Antibody Fv variants against ribosomal protein eL31

Target, large ribosomal subunit protein eL31 from the TACK group: MEERLLVIPLKRAYYYTRWRRVEKAVKLLKEKVAKHMKAKEVKLSTAVNEALWSRGAQKPPRRLEVKAVKDEDGVVWVRLQSEETS

Starting Fv: VH: QVQLVQSGAEVKKPGSSVKVSCKASGGTSSDVEYSWVRQAPGQGLEWMGGITPIYGRANYAQKFQGRVTITADESTSTAYMELSSLRSEDTAVYYCARMEVDYDYDDEDEPPVKIIWGQGTTVTVSS VL: QSALTQPASVSASPGQSITISCTGTSSQFGDDYLVSWYQQHPGKAPKLLIFDVNLRPSGVSHRFSGSKSGNTASLTISGLQAEDEADYYCSSGEGIMNLVFGTGTKVTVL

Predicted structure:
């Protein structure tokens, strides 16, 4: 198990037409984490998805503070740094 | 590397329509946006509308709503703008522009976008 | 929707610096919108100089810089050269969509 605390900038999602922004924010987050963690696959927690959508479809957060945990199969789970551990 | 080549100049009568093409050549991503911007003689730039081809979704400036139709043909990498009910005030140079965003780009001081413009198409509306 | 306001003209001697202002309403310059700058020589298509306030594309001289404060964006051209004589337009929008352009500024090199 490998884990990292990351701050992921998402401002580039705002370079798209407003109706595409959260879709691009999700893609950008997964891509950045995959690069940092050399992940085979990246999965987002419910809390992360809720944070991305929290201001509606057109205003994703401009950055997100996450904890990324990579398992032995190369799959990375992404949680908010503020998220309660269960 | 990508170039935009627009169709040739046109002379039109009032009340007619014009359709301008904009062909992208070179390595073309499917995740692109096209915009149409016009410039009347001695005047500034005016946005008319644009299209996101992979979704077939066009957006129009309110001034042109109902007179302009913007389409794209992904198989030929070509965007089109058709302006109907032409008037003398529509005499202008019509430009297309294309934007592509690079997801993998990491240089924070340089934009992760490529924006290129066509050479322009002169449309003259006269009796 | 009204154009962003720019001075009609600015002039300076070679080697000097100039600044072109671009002013809009709070709704035109909201957090959702990107301010960019374009250069246009006579008879040519516009060329992107500055994207999203201060990002300079590859191939654009470092003599061009951008900034924004409140509802005013600024383009600065340092070390003015003869080839900088052109029209300059700011824009606000969503990438290249939903654009509002400025009124344009003619730069003259004396």

The site was largely helical and strongly basic, with target Y15, Y16 and W19 set among R12, R18, R20, R21 and several lysines. Numbering is sequential along each chain; antibody residues are labeled heavy-chain or light-chain, and unlabeled residues belong to the target. All structures and binding outcomes were predicted by computation, not measured.

Heavy-chain N59P replaced a CDR-H2 asparagine that grazed T17 and W19. When it was modeled, the complex was about as stable as before. Proline made no lasting contact, suggesting that the asparagine had contributed little. The starting design remained the baseline.

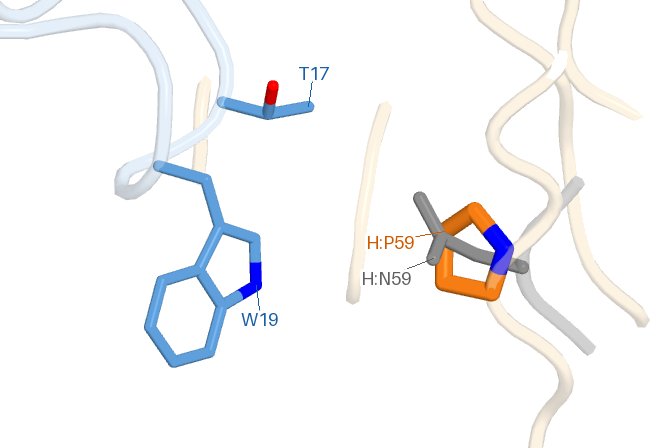
Heavy-chain N59P near T17 and W19, with the old side chain gray, the new one orange and target residues blue. Here and below, any dashes link polar atoms that lie close in one sampled model; some don't hold up in repeat predictions, and the text doesn't count them.

Heavy-chain N59D put an acid in the same peripheral position. Predicted affinity was neither gained nor lost. Aspartate formed a salt bridge with R18, but the pose shifted and the bridge from heavy-chain D31 to K24 was among the contacts lost, possibly canceling the benefit.

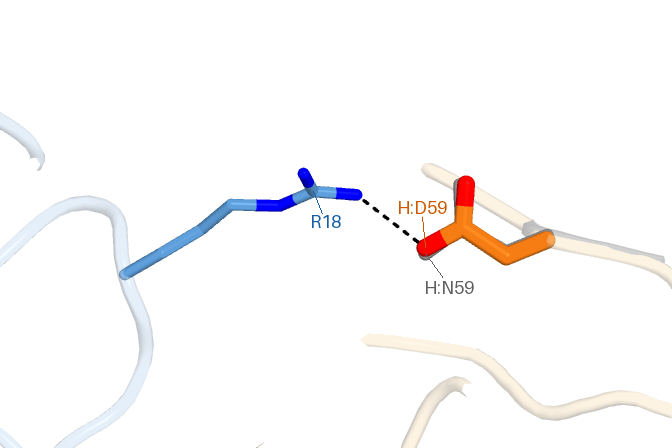
Heavy-chain N59D near target R18, with the old binder laid onto the new pose.

Heavy-chain Y103A removed a CDR-H3 ring that lay against Y16, K24 and K27 and hydrogen-bonded to K24. The variant was predicted to be level with the baseline. Alanine only brushed R12, L28 and E31, so the tyrosine apparently offered little net benefit despite its contacts.

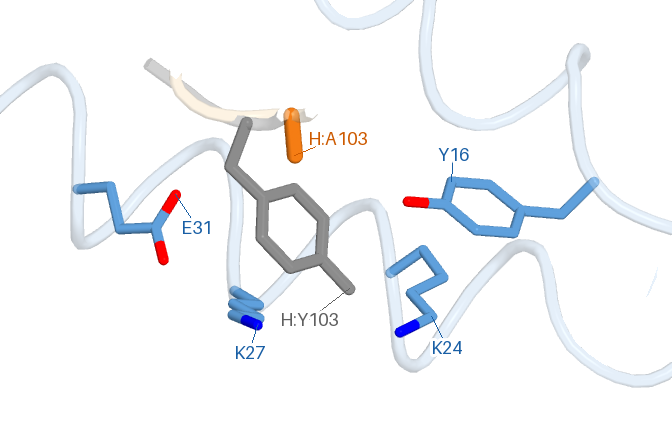
Heavy-chain Y103A with target Y16, K24, K27 and E31.

Heavy-chain T52M lengthened a CDR-H2 side chain that rested on W19. The mutation probably impaired binding, according to the prediction. The variant could not be placed reliably on the target; methionine may have been too long for the space.

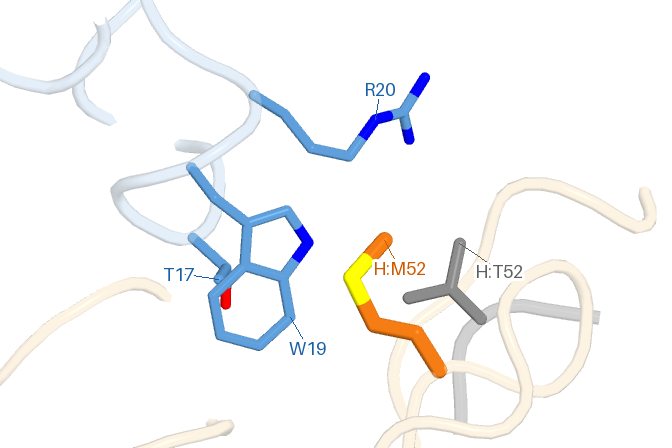
Heavy-chain T52M with target T17, W19 and R20.

Heavy-chain T52V exchanged the hydroxyl of that same threonine for a methyl group. The modeled complex was stabilized, and this variant became the baseline. Valine packed against both W19 and R20, while light-chain Y33 gained contact with R18. Taken with the methionine result, this suggested a snug space suited to a compact, nonpolar side chain.

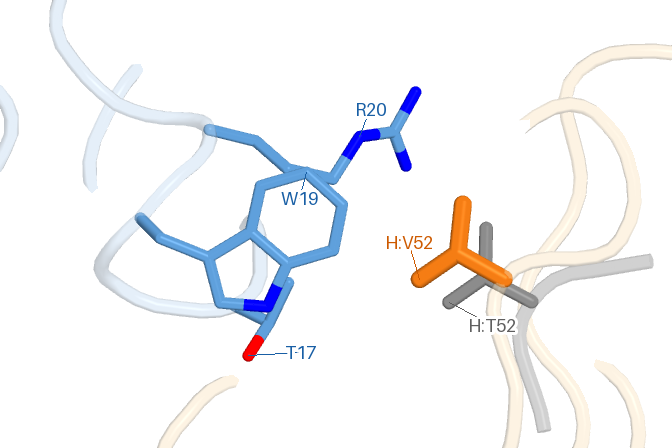
Heavy-chain T52V with target T17, W19 and R20.

Heavy-chain E33H replaced a CDR-H1 glutamate that formed a salt bridge with R20, touched T17 and hydrogen-bonded to its backbone. Much predicted affinity was lost as a result. No dependable pose emerged, plausibly because histidine lacked the negative charge to pair with R20.

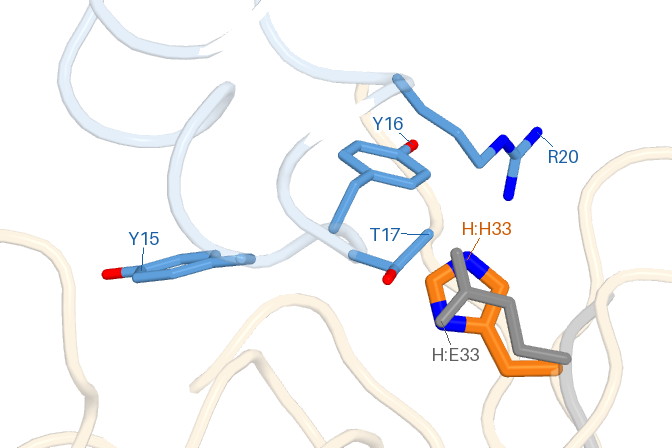
Heavy-chain E33H laid onto the earlier pose, with target Y15, Y16, T17 and R20.

Heavy-chain E33I gave the same partner of T17 and R20 a hydrophobic side chain. The prediction was a regression from the baseline. The pose was again uncertain, and both substitutions pointed to a need for the carboxylate.

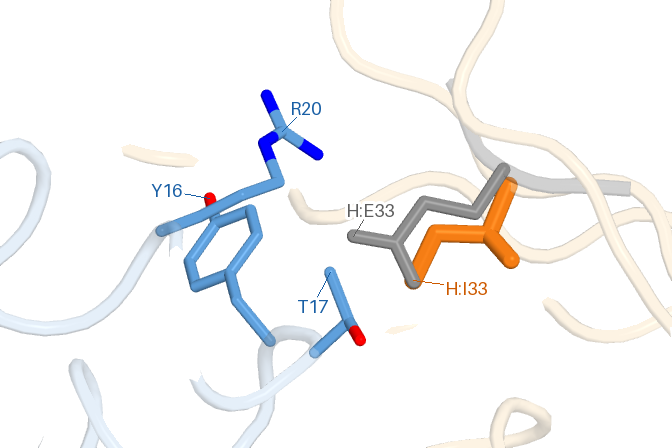
Heavy-chain E33I laid onto the earlier pose, with target Y16, T17 and R20.

Heavy-chain Y105G removed a CDR-H3 tyrosine that only skimmed R12. The mutation was predicted to improve binding and joined heavy-chain T52V in the baseline. Glycine and heavy-chain D102 each formed a backbone hydrogen bond with R12, and light-chain D32 gained a salt bridge with R18. Less bulk and more flexibility may have let the loop settle against the target.

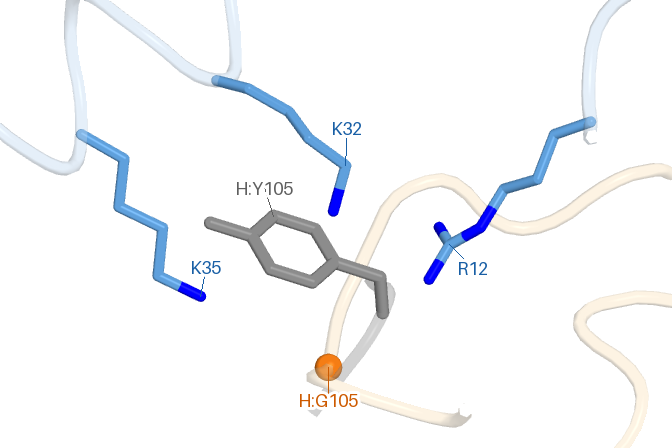
Heavy-chain Y105G with target R12, K32 and K35.

Light-chain Y33G removed a CDR-L1 tyrosine that hydrogen-bonded to R18. When it was modeled, the complex was destabilized. Glycine kept no persistent contact, and the lost bond or a looser loop was the likely cost.

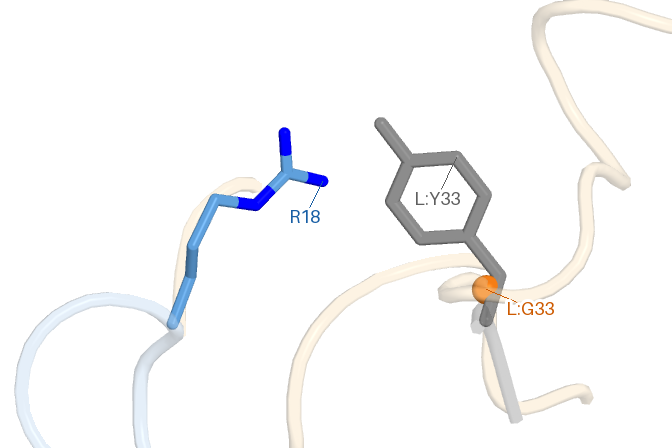
Light-chain Y33G with target R18.

Heavy-chain Y55L replaced a CDR-H2 tyrosine that lay against W19 and hydrogen-bonded to E23. Computed affinity fell sharply. Leucine leaned on R20 instead, suggesting that hydrophobicity alone could not stand in for an aromatic ring bearing a hydroxyl.

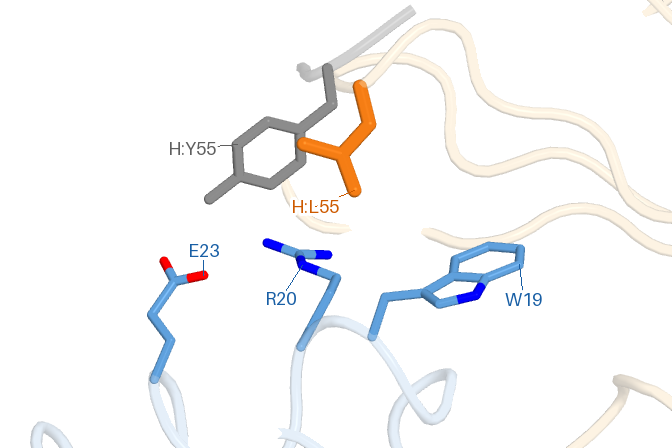
Heavy-chain Y55L with target W19, R20 and E23.

Light-chain L55A shortened a CDR-L2 leucine in marginal contact with Y15. The prediction showed essentially no change from the baseline. Alanine did not engage the target, consistent with a dispensable side chain at the rim.

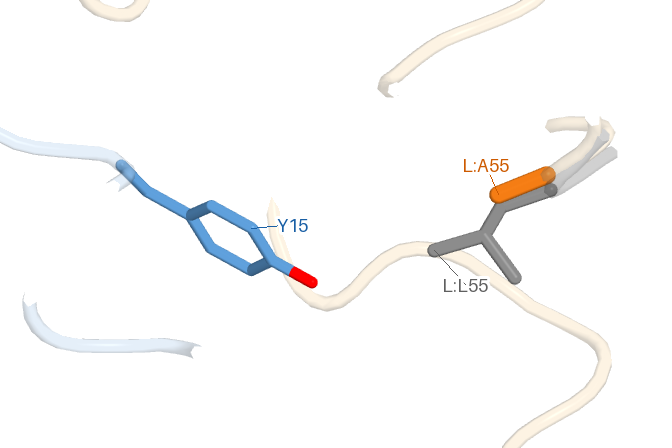
Light-chain L55A with target Y15.

Heavy-chain D31F replaced a CDR-H1 aspartate that formed salt bridges with R20 and K24. The mutation was predicted to impair binding severely. No reliable pose was found, presumably because a bulky, uncharged ring could not satisfy these basic residues.

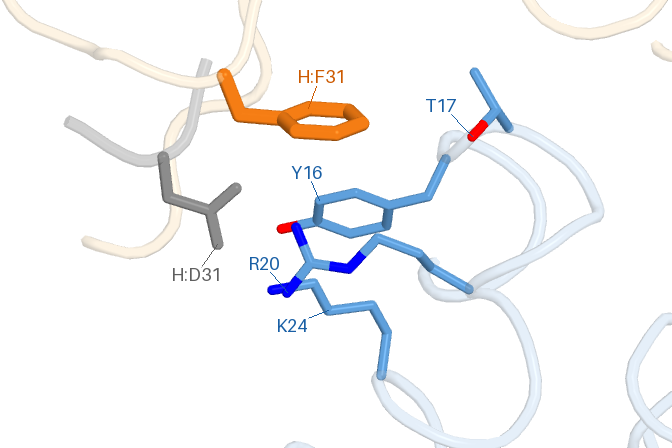
Heavy-chain D31F with target Y16, T17, R20 and K24.

Heavy-chain Y103L changed a tyrosine that, in the current baseline, touched K27 and L28 and made a backbone hydrogen bond with R12. The modeled complex was stabilized, and the mutation was added to the baseline. Leucine nestled among R12, Y16, K24, K27 and L28, while heavy-chain D104 gained contacts with E31 and K32. Since alanine had been neutral in the starting design, the gain probably came from a better nonpolar fit and not merely from removing the ring.

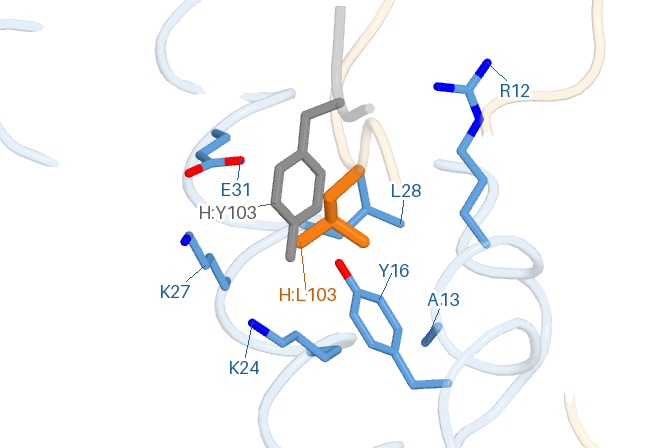
Heavy-chain Y103L with target R12, A13, Y16, K24, K27, L28 and E31.

Light-chain G30R added a positive charge at a CDR-L1 position with no regular target contact. Predicted affinity stayed about the same. Arginine sat near the like charges of R18 and K59, and CDR-H3 lost backbone hydrogen bonds with K32. The contacts did not explain this tolerance.

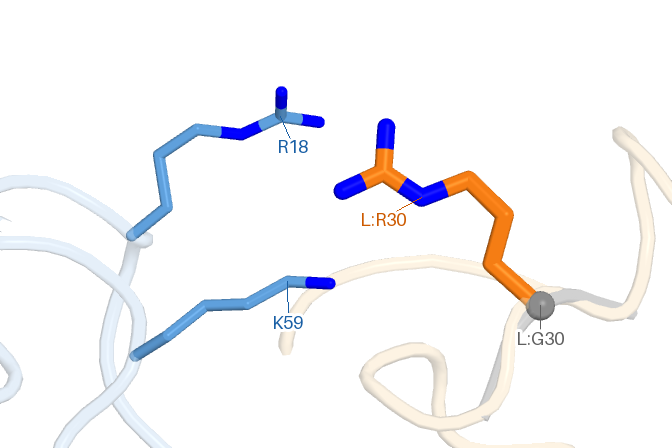
Light-chain G30R with target R18 and K59.

Heavy-chain D107E lengthened a CDR-H3 acid that made a backbone hydrogen bond with R12. The variant roughly matched the baseline in the prediction. Glutamate only grazed R12, and heavy-chain D104 lost its backbone bond with K32, suggesting that neither bond was critical.

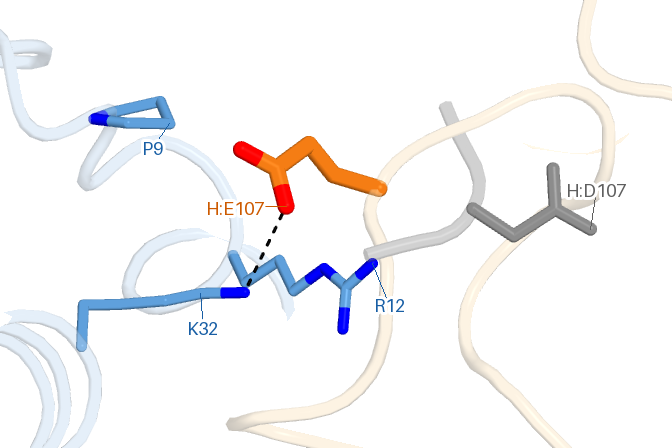
Heavy-chain D107E with target P9, R12 and K32, with the old binder laid onto the new pose.

Light-chain E94R reversed the charge of a CDR-L3 glutamate that hydrogen-bonded to T17 and held R18 through packing, a salt bridge and a bond to its backbone. Binding was predicted to be greatly impaired. Arginine still lay against R18 but brought positive charge close to it and to R21, and light-chain Y33 lost its hydrogen bond. Repulsion in place of attraction was the likely cause.

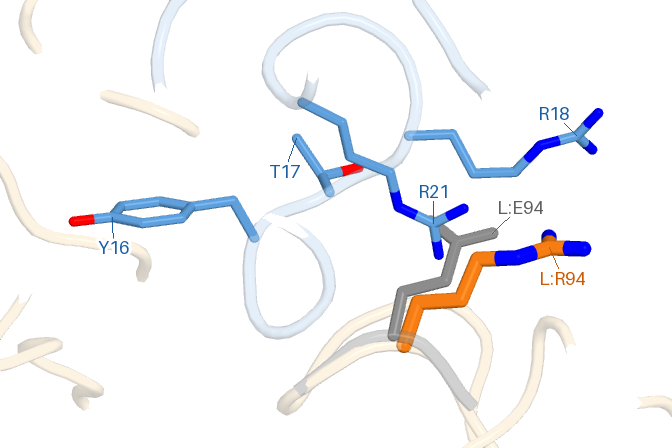
Light-chain E94R with target Y16, T17, R18 and R21.

The best design carried heavy-chain T52V+Y105G+Y103L. It was predicted to bind far better than the starting Fv, with moderate confidence in the modeled interface.

Final Fv: VH: QVQLVQSGAEVKKPGSSVKVSCKASGGTSSDVEYSWVRQAPGQGLEWMGGIVPIYGRANYAQKFQGRVTITADESTSTAYMELSSLRSEDTAVYYCARMEVDLDGDDEDEPPVKIIWGQGTTVTVSS VL: QSALTQPASVSASPGQSITISCTGTSSQFGDDYLVSWYQQHPGKAPKLLIFDVNLRPSGVSHRFSGSKSGNTASLTISGLQAEDEADYYCSSGEGIMNLVFGTGTKVTVL

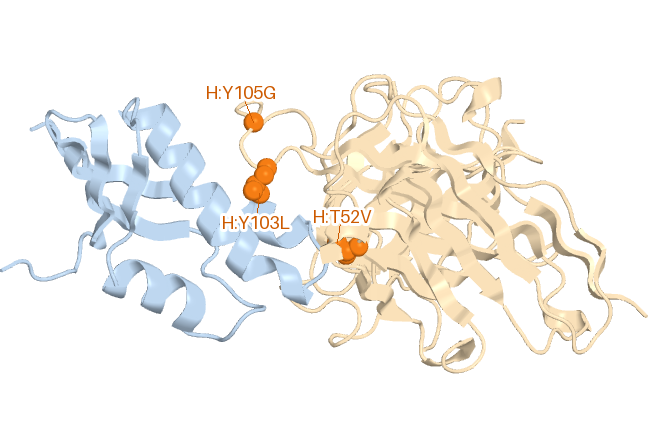
The final complex, with the target pale blue, the binder pale orange and side chains that differ from the start as orange spheres.

Overall, the predictions favored well-placed acids against this basic surface: heavy-chain D31 and E33 around R20, and light-chain E94 at R18. They favored tyrosine at heavy-chain 55, beside W19 and E23, and at light-chain 33, beside R18. The gains appeared to come from shape, with a compact nonpolar residue at heavy-chain 52, leucine at heavy-chain 103 and glycine at heavy-chain 105. Light-chain L34, F51 and D52 also lined Y15, although their importance was untested, while heavy-chain 59 and 107 and light-chain 30 and 55 tolerated the mutations tried. The predictions disfavored neutralizing or reversing the anchoring acids, removing either favored tyrosine, and placing a long side chain at heavy-chain 52.